# Design review: a nanobody against a PEGA domain protein

The target is a PEGA domain protein from Candidatus Brocadiales, possibly a single domain of it. The site combines strand residues with neighbouring loops.

Target sequence: MGDFGSIIQDSSKIQEETITVEIISNPLGANIEVNNDYIGKTPCTVSLPANYKGEFTRDTIVQALPVIGGQYSQQKSFIGGYDHDYIVNDVIPKRIFFDMNLQPVQPDINVDIDE

Starting nanobody: QVQLQESGGGLVQAGGSLRLSCAASGSSFRILIMGWYRQAPGKEREFVAGILRSGIAVYADSVKGRFTISRDNAKNTVYLQMNSLKPEDTAVYYCAVKTTPSGGTNMEGASAYDYWGQGTQVTVSS

The predicted pose of the binder on its target:
């Protein structure tokens, strides 16, 4: 070992727990945002803050933005940060998949479904 | 069980504004997601806006910049401020809420919501 500089540890820093999430899409290459912060193109990863149960620590929206015409943005919303209320936070998944070929159709209420 | 009571609908001229309200009541539920849908005569019910407890919101493209969703968590009440109204906004507007967690929710999907209001009519005249 060469010179040993002074190592300053910030003992006031709170330990942060994170879970790494893999994000994938079909087709690949979608632009990913988490709470409007750009992450990267699929396939990509993001490390998200987690509580000791592996749950989201804040409400989180993950969006997949298309780069190919004719596709639509996709999103998944996760509940987080609700301790001591009987609200159950979402568990952070290891992987999120976006099908970029989904259309903005509301089939649950569609009374005139084409056959 | 959750009961939803919508108010604030009515007749308004194009370019005008309305504010819809929907109060949720019932035993011991926490309201995770609140949203608004609308259905015009002869059309499918469509998503308008949804909001998480933190205030993070999603809007349909047709209403972005004109409508604002907000919520008062202490009152379990969701609001829809509707500005620059157009005749195309004429519809019955439905309040909806989610009280159960899931492993990721598409707020634009009607199946995301557990309880629905009976609707309030909004009519925009030209």

All structures and binding effects here are computed by a model, and none is measured. Numbering runs sequentially along each chain, without an antibody scheme.

In the starting design, which is the first lead, CDR1 meets the target's loop around Ile87. CDR2 covers the target's Asp59 and Ile61, and CDR3 runs beside its Gln75 and Ser77.

## CDR1 and the flanks of the site

The first mutant, S111A, changes a CDR3 serine that has no stable contact with the target. It is predicted to bind about as well as the current lead. The alanine makes no lasting contact either, so the hydroxyl appears dispensable, and the edit is not kept.

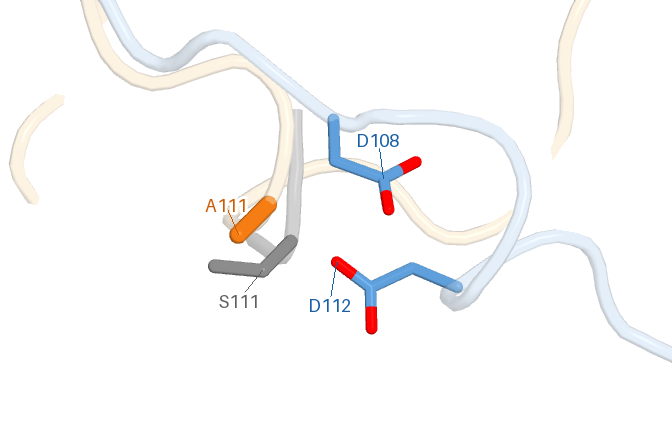
S111A near target Asp108 and Asp112, with the old side chain gray, the new one orange and target residues blue. These views use one predicted model apiece and draw its polar contacts as dashes; some don't hold up in repeat predictions, and the text doesn't count them.

L32M replaces a CDR1 leucine that rests against the target's Ile79 and Ile87. If tested, it is expected to come out level with the current lead. Methionine keeps those contacts and reaches target Tyr82, while binder Arg53 loses Ile87. This greasy patch seems to accept either side chain, and leucine stays.

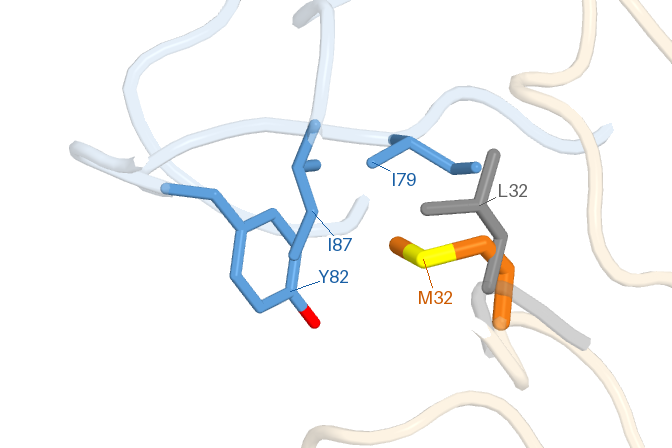
L32M with target Ile79, Tyr82 and Ile87.

## CDR2 and CDR3 along the strands

I56R/N106Y/E108L alters an isoleucine lying on the target's Asp59 and Ile61, an asparagine hydrogen-bonded to its Gln75, and a glutamate that grazes Gln75. Introducing these edits is predicted to lower binding sharply. The model finds no reliable placement for the nanobody. Arginine may suit the nonpolar Ile61 poorly, but the edits cannot be judged separately.

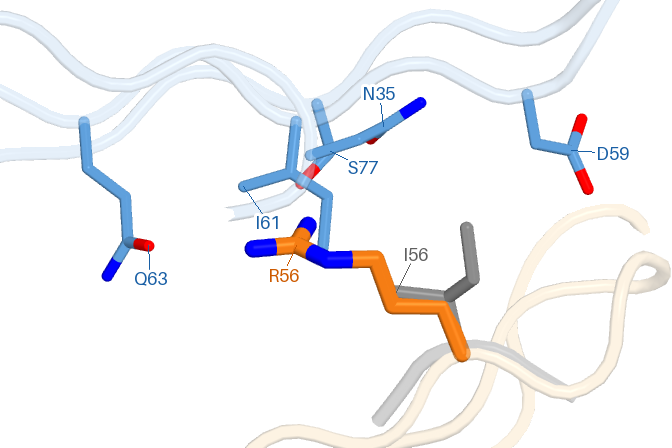
I56R laid onto the earlier pose, with target Asn35, Asp59 and Ile61.

In L52Y/S102R/S111Y, the old leucine covers the target's Asp59 and Ile61, Ser102 brushes its Asp90, and Ser111 has no steady partner. Predicted binding strength is far lower than for the current lead, and the binding mode is uncertain. All the new side chains are larger, so crowding is plausible.

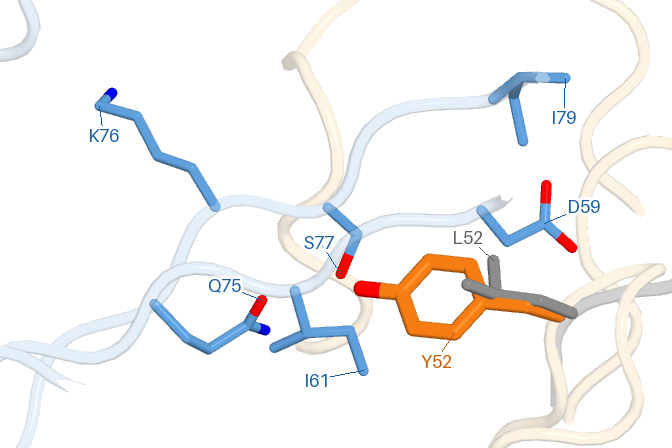
L52Y laid onto the earlier pose, with target Asp59, Ile61, Ser77 and Ile79.

S28W changes a CDR1 serine with no consistent target contact. When you put it into the binder, modelled affinity holds. The tryptophan finds no partner, and contacts shift only modestly elsewhere. Bulk here apparently adds nothing, so the edit is dropped.

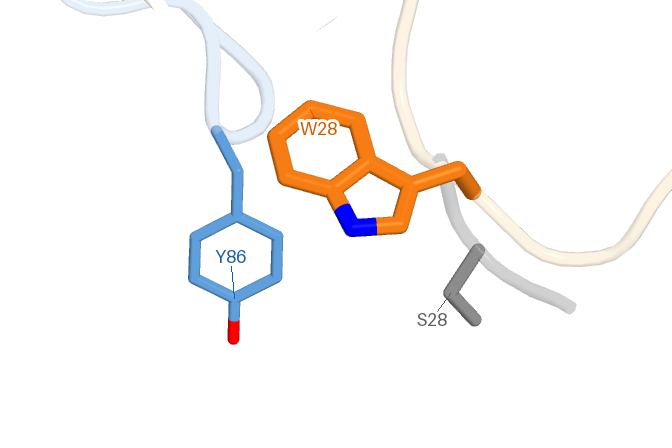
S28W with target Tyr86.

S54I/I56W/G103I replaces a serine hydrogen-bonded to the target's Asp59, the isoleucine on its Asp59 and Ile61, and a glycine skimming its Phe78 and Asp90. The mutant is predicted to bind worse, with no dependable pose. Losing the serine hydroxyl could contribute, as could the added bulk.

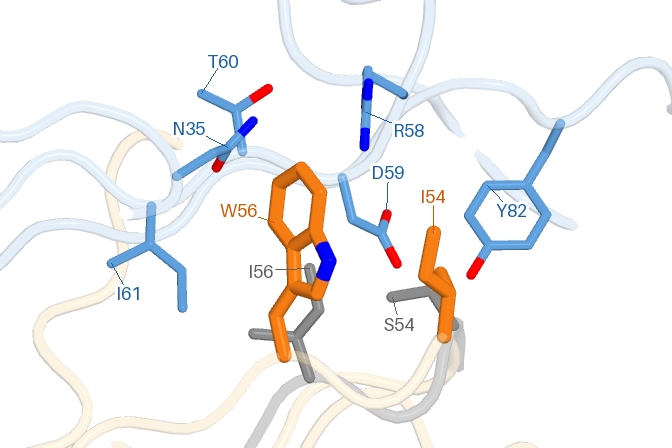
S54I and I56W with target Asn35, Asp59, Ile61 and Tyr82.

## CDR3 around target Gln75

N106W removes the asparagine that hydrogen-bonds to the target's Gln75. If tested, it is expected to come out far ahead of the current lead. The tryptophan lies against target Gln75, Lys76 and Phe98. The pose shifts, bringing binder Leu52 onto Ser77 and binder Val58 onto Ile61 and Gln75. The broad indole ring probably buries surface that asparagine cannot cover. This mutant becomes the current lead.

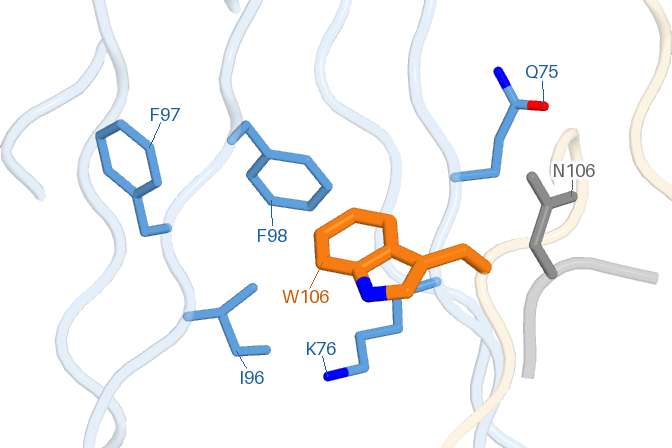
N106W with target Gln75, Lys76 and Phe98.

E108R changes a glutamate that, in the new pose, sits against the target's Gln75 and hydrogen-bonds to its side chain and backbone. Introducing the edit is predicted to raise binding. Arginine instead bonds to the backbone of target Ser73 and leans on Gln74. A positive side chain may also suit this acidic target better, although no salt bridge appears. The edit is carried forward.

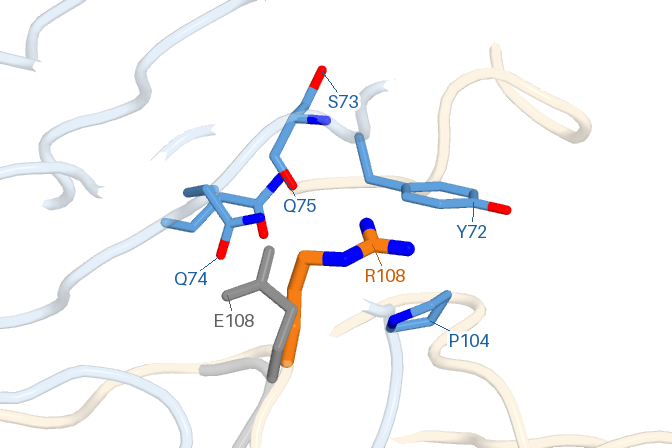
E108R with target Ser73, Gln74 and Gln75.

R30K/V58A/R108K edits an arginine on the target's Ile87, a valine on its Ile61 and Gln75, and the arginine just introduced. Predicted binding strength is higher than for the current lead. Lys30 and Ala58 keep their predecessors' partners, while Lys108 only brushes the target's Tyr72 to Gln75 stretch and Pro104. Binder Tyr59 gains a backbone hydrogen bond to Gln75. The smaller alanine might let CDR2 settle closer, but no single edit can be credited. All three pass into the current lead.

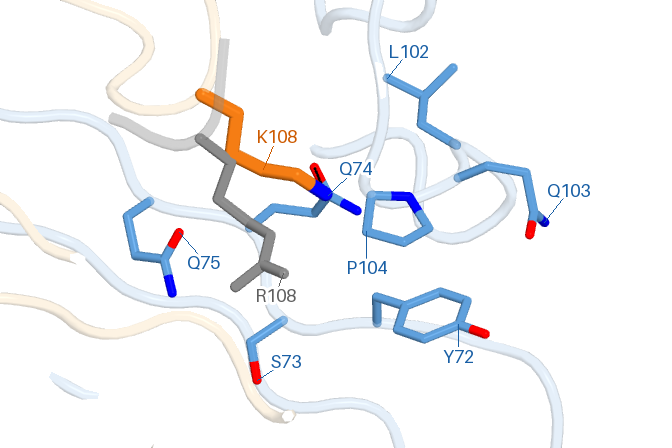
R108K with target Tyr72, Ser73, Gln74, Gln75 and Pro104.

## The interface from target Asp59 to Asp90

R53W/A58Q/G103K replaces an arginine against the target's Tyr82, the alanine on its Ile61 and Gln75, and a glycine whose backbone now bonds to its Asp90. When you put these edits into the binder, modelled affinity falls steeply and no clear pose emerges. Glutamine may crowd the strands, or lysine may disturb the CDR3 backbone.

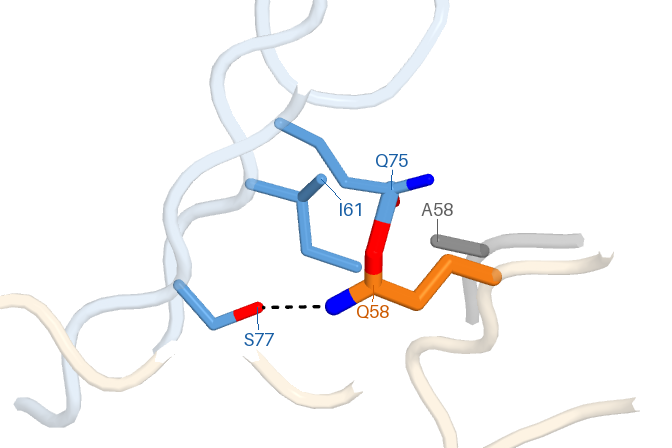
A58Q with target Ile61, Gln75 and Ser77.

S54Y alone changes the serine that holds the target's Asp59 through side-chain and backbone hydrogen bonds. The mutant is predicted to bind far worse. Tyrosine hardly reaches Asp59, and binder Trp106 loses contacts it makes with target Asn110 and Asp112 in the current lead. A new salt bridge from binder Lys30 to target Asp85 does not compensate. The position seems to need a small hydrogen-bond donor, which also fits the earlier mutant containing S54I.

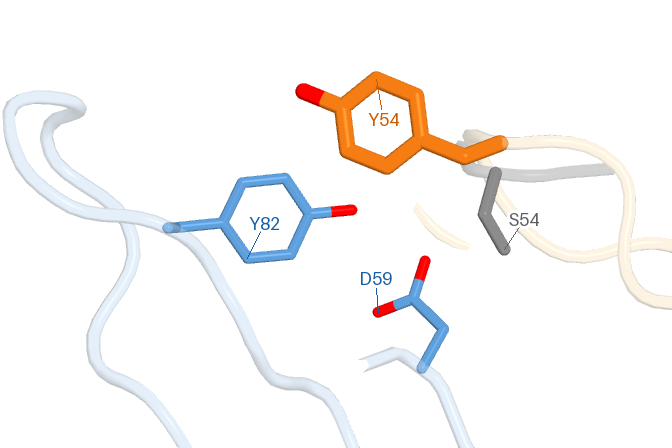
S54Y with target Asp59 and Tyr82.

L32A/R53I/T105R alters the leucine on the target's Ile79 and Ile87, the arginine on its Tyr82, and a threonine paired backbone to backbone with its Ser77. If tested, it is expected to fall far behind the current lead. No placement is trustworthy. Alanine presumably covers less of the nonpolar patch than leucine or methionine, though the other edits may matter as much.

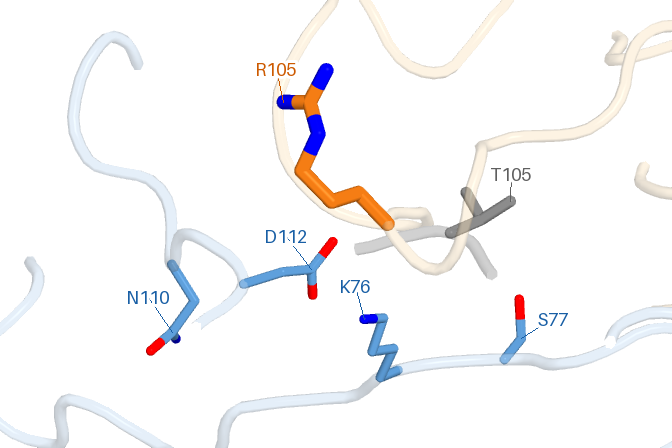
T105R laid onto the earlier pose, with target Lys76, Ser77, Asn110 and Asp112.

S54I/P101W/G109D changes the serine bonded to the target's Asp59, a proline on its Val88, and a glycine just touching its Ile109. Introducing them is predicted to lower binding greatly, leaving the pose unresolved. The result again fits a need for Ser54, but replacing proline and glycine could also reshape CDR3.

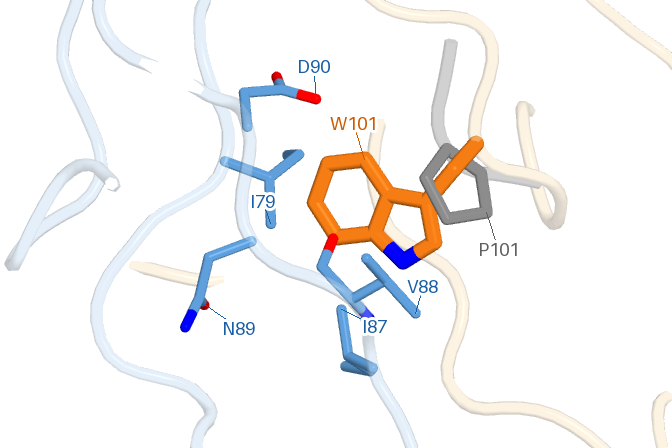
P101W laid onto the earlier pose, with target Ile79, Ile87, Val88 and Asp90.

In L52R/A58Q/G104S, the old leucine spans the target's Asp59, Ile61, Ser77 and Ile79. The alanine meets its Ile61 and Gln75, and the glycine backbone bonds to its Asp90. Predicted binding strength is far lower than for the current lead, without a credible pose. Arginine between two isoleucines would probably bury a charge, but its effect is not isolated.

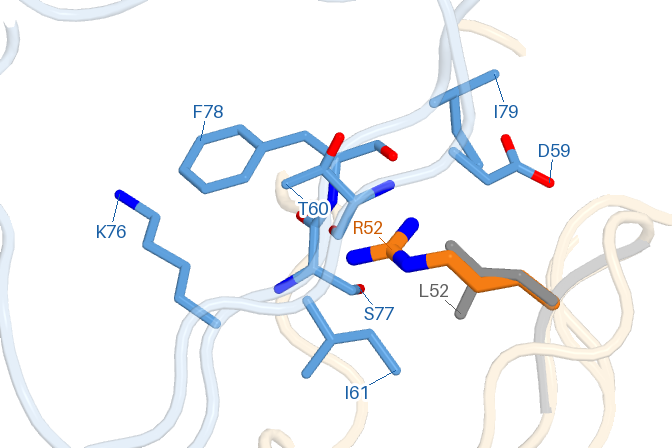
L52R laid onto the earlier pose, with target Asp59, Ile61, Ser77 and Ile79.

## The surface around target Ile61 and Gln75

R53S/M107L/K108P replaces the arginine on the target's Tyr82, the loosely engaged Lys108, and Met107. That methionine covers the target's Ile61, Gln75 and Ser77 and pairs backbones with Gln75. When you put these edits into the binder, modelled affinity drops sharply. Ser53 hydrogen-bonds to Tyr82, but the pose moves and neither Leu107 nor Pro108 keeps a steady contact. Binder Trp106 loses target Phe98, Asn110 and Asp112. The branched leucine or rigid proline may pull CDR3 off the strand.

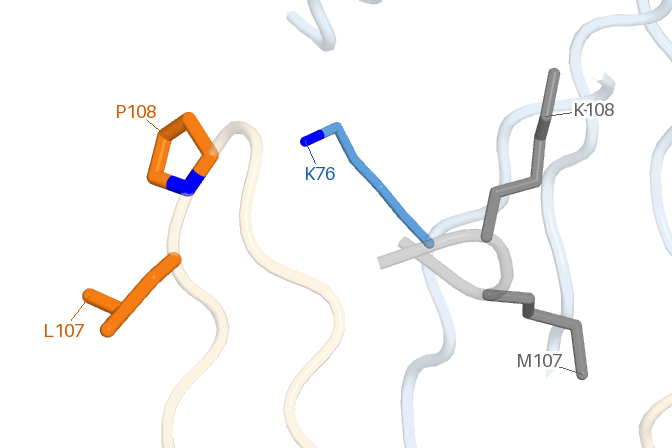
M107L and K108P, with the old binder laid onto the new pose and target Lys76 drawn.

I56V shortens an isoleucine now touching the target's Asn35 and Ile61. The mutant is predicted to bind about as well as the current lead. Valine keeps Ile61 and gives up Asn35, suggesting that the latter contact matters little. Isoleucine is retained.

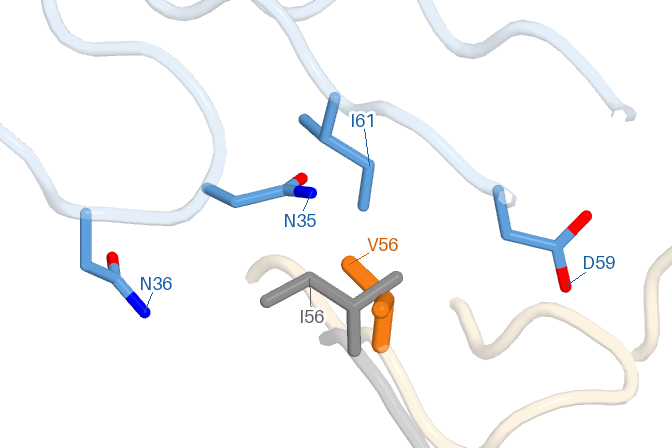
I56V with target Asn35, Asp59 and Ile61.

W106F replaces the tryptophan that contacts the target's Gln75, Lys76, Phe98 and Ile109 to Val111 and hydrogen-bonds to its Asp112. If tested, it is expected to come out behind the current lead. Phenylalanine keeps only Gln75, and binder Tyr59 and Met107 lose their backbone bonds to that residue. An aromatic ring alone seems insufficient: the indole's size and its hydrogen-bond donor probably both help.

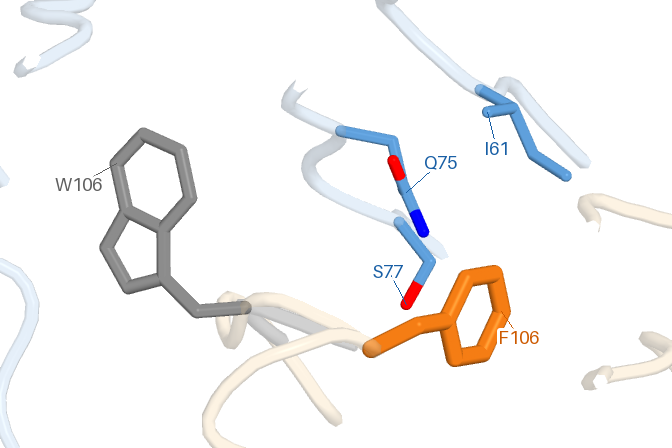
W106F, with the old binder laid onto the new pose and target Ile61, Gln75 and Ser77 drawn.

Y59D changes the binder tyrosine whose backbone bonds to the target's Gln75. Introducing it is predicted to leave binding intact. The aspartate only grazes Gln75, so neither the ring nor that bond appears essential. The edit is not adopted.

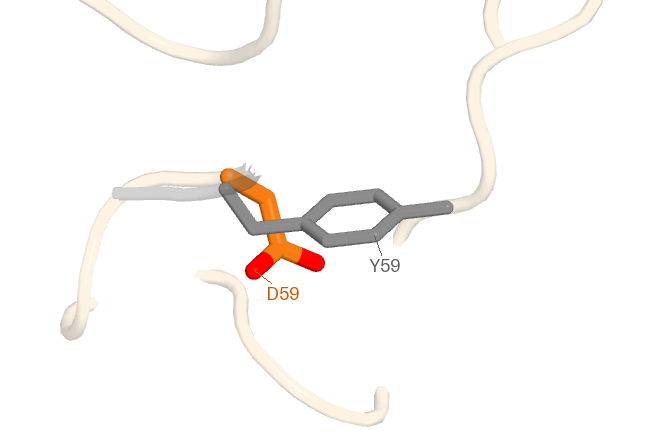
Y59D, with no target residue close enough to be drawn.

## What this target wants

The best design carries R30K/V58A/N106W/E108K. It has a confidently modelled interface and is predicted to bind far better than the start.

Final nanobody: QVQLQESGGGLVQAGGSLRLSCAASGSSFKILIMGWYRQAPGKEREFVAGILRSGIAAYADSVKGRFTISRDNAKNTVYLQMNSLKPEDTAVYYCAVKTTPSGGTWMKGASAYDYWGQGTQVTVSS

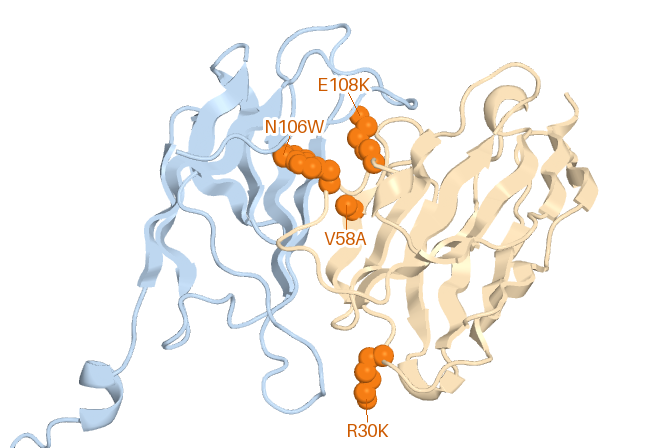
The final complex, with the target pale blue, the binder pale orange and side chains that differ from the start as orange spheres.

The predictions most clearly favor tryptophan at binder position 106, against the target's Lys76 and Phe98, and serine at 54, bonded to its Asp59. They also favor a positive residue over glutamate at binder position 108.

Between those anchors, the favored design lays Leu52, Ile56, Ala58 and Met107 over the target's Ile61 and adjacent strand. Valine serves equally at binder position 56, and either leucine or methionine at 32 covers target Ile79 and Ile87. CDR3 adds backbone bonds, from Gly103 and Gly104 to target Asp90, Thr105 to Ser77, and Met107 to Gln75.

The predictions argue against bulk at binder position 54 or a smaller ring at 106. Large or charged replacements at 52, 56 and 58, and changes to the CDR3 glycines, also look unfavorable, although that evidence comes only from combined edits. The single edits tried at binder positions 28, 59 and 111 bring no predicted gain.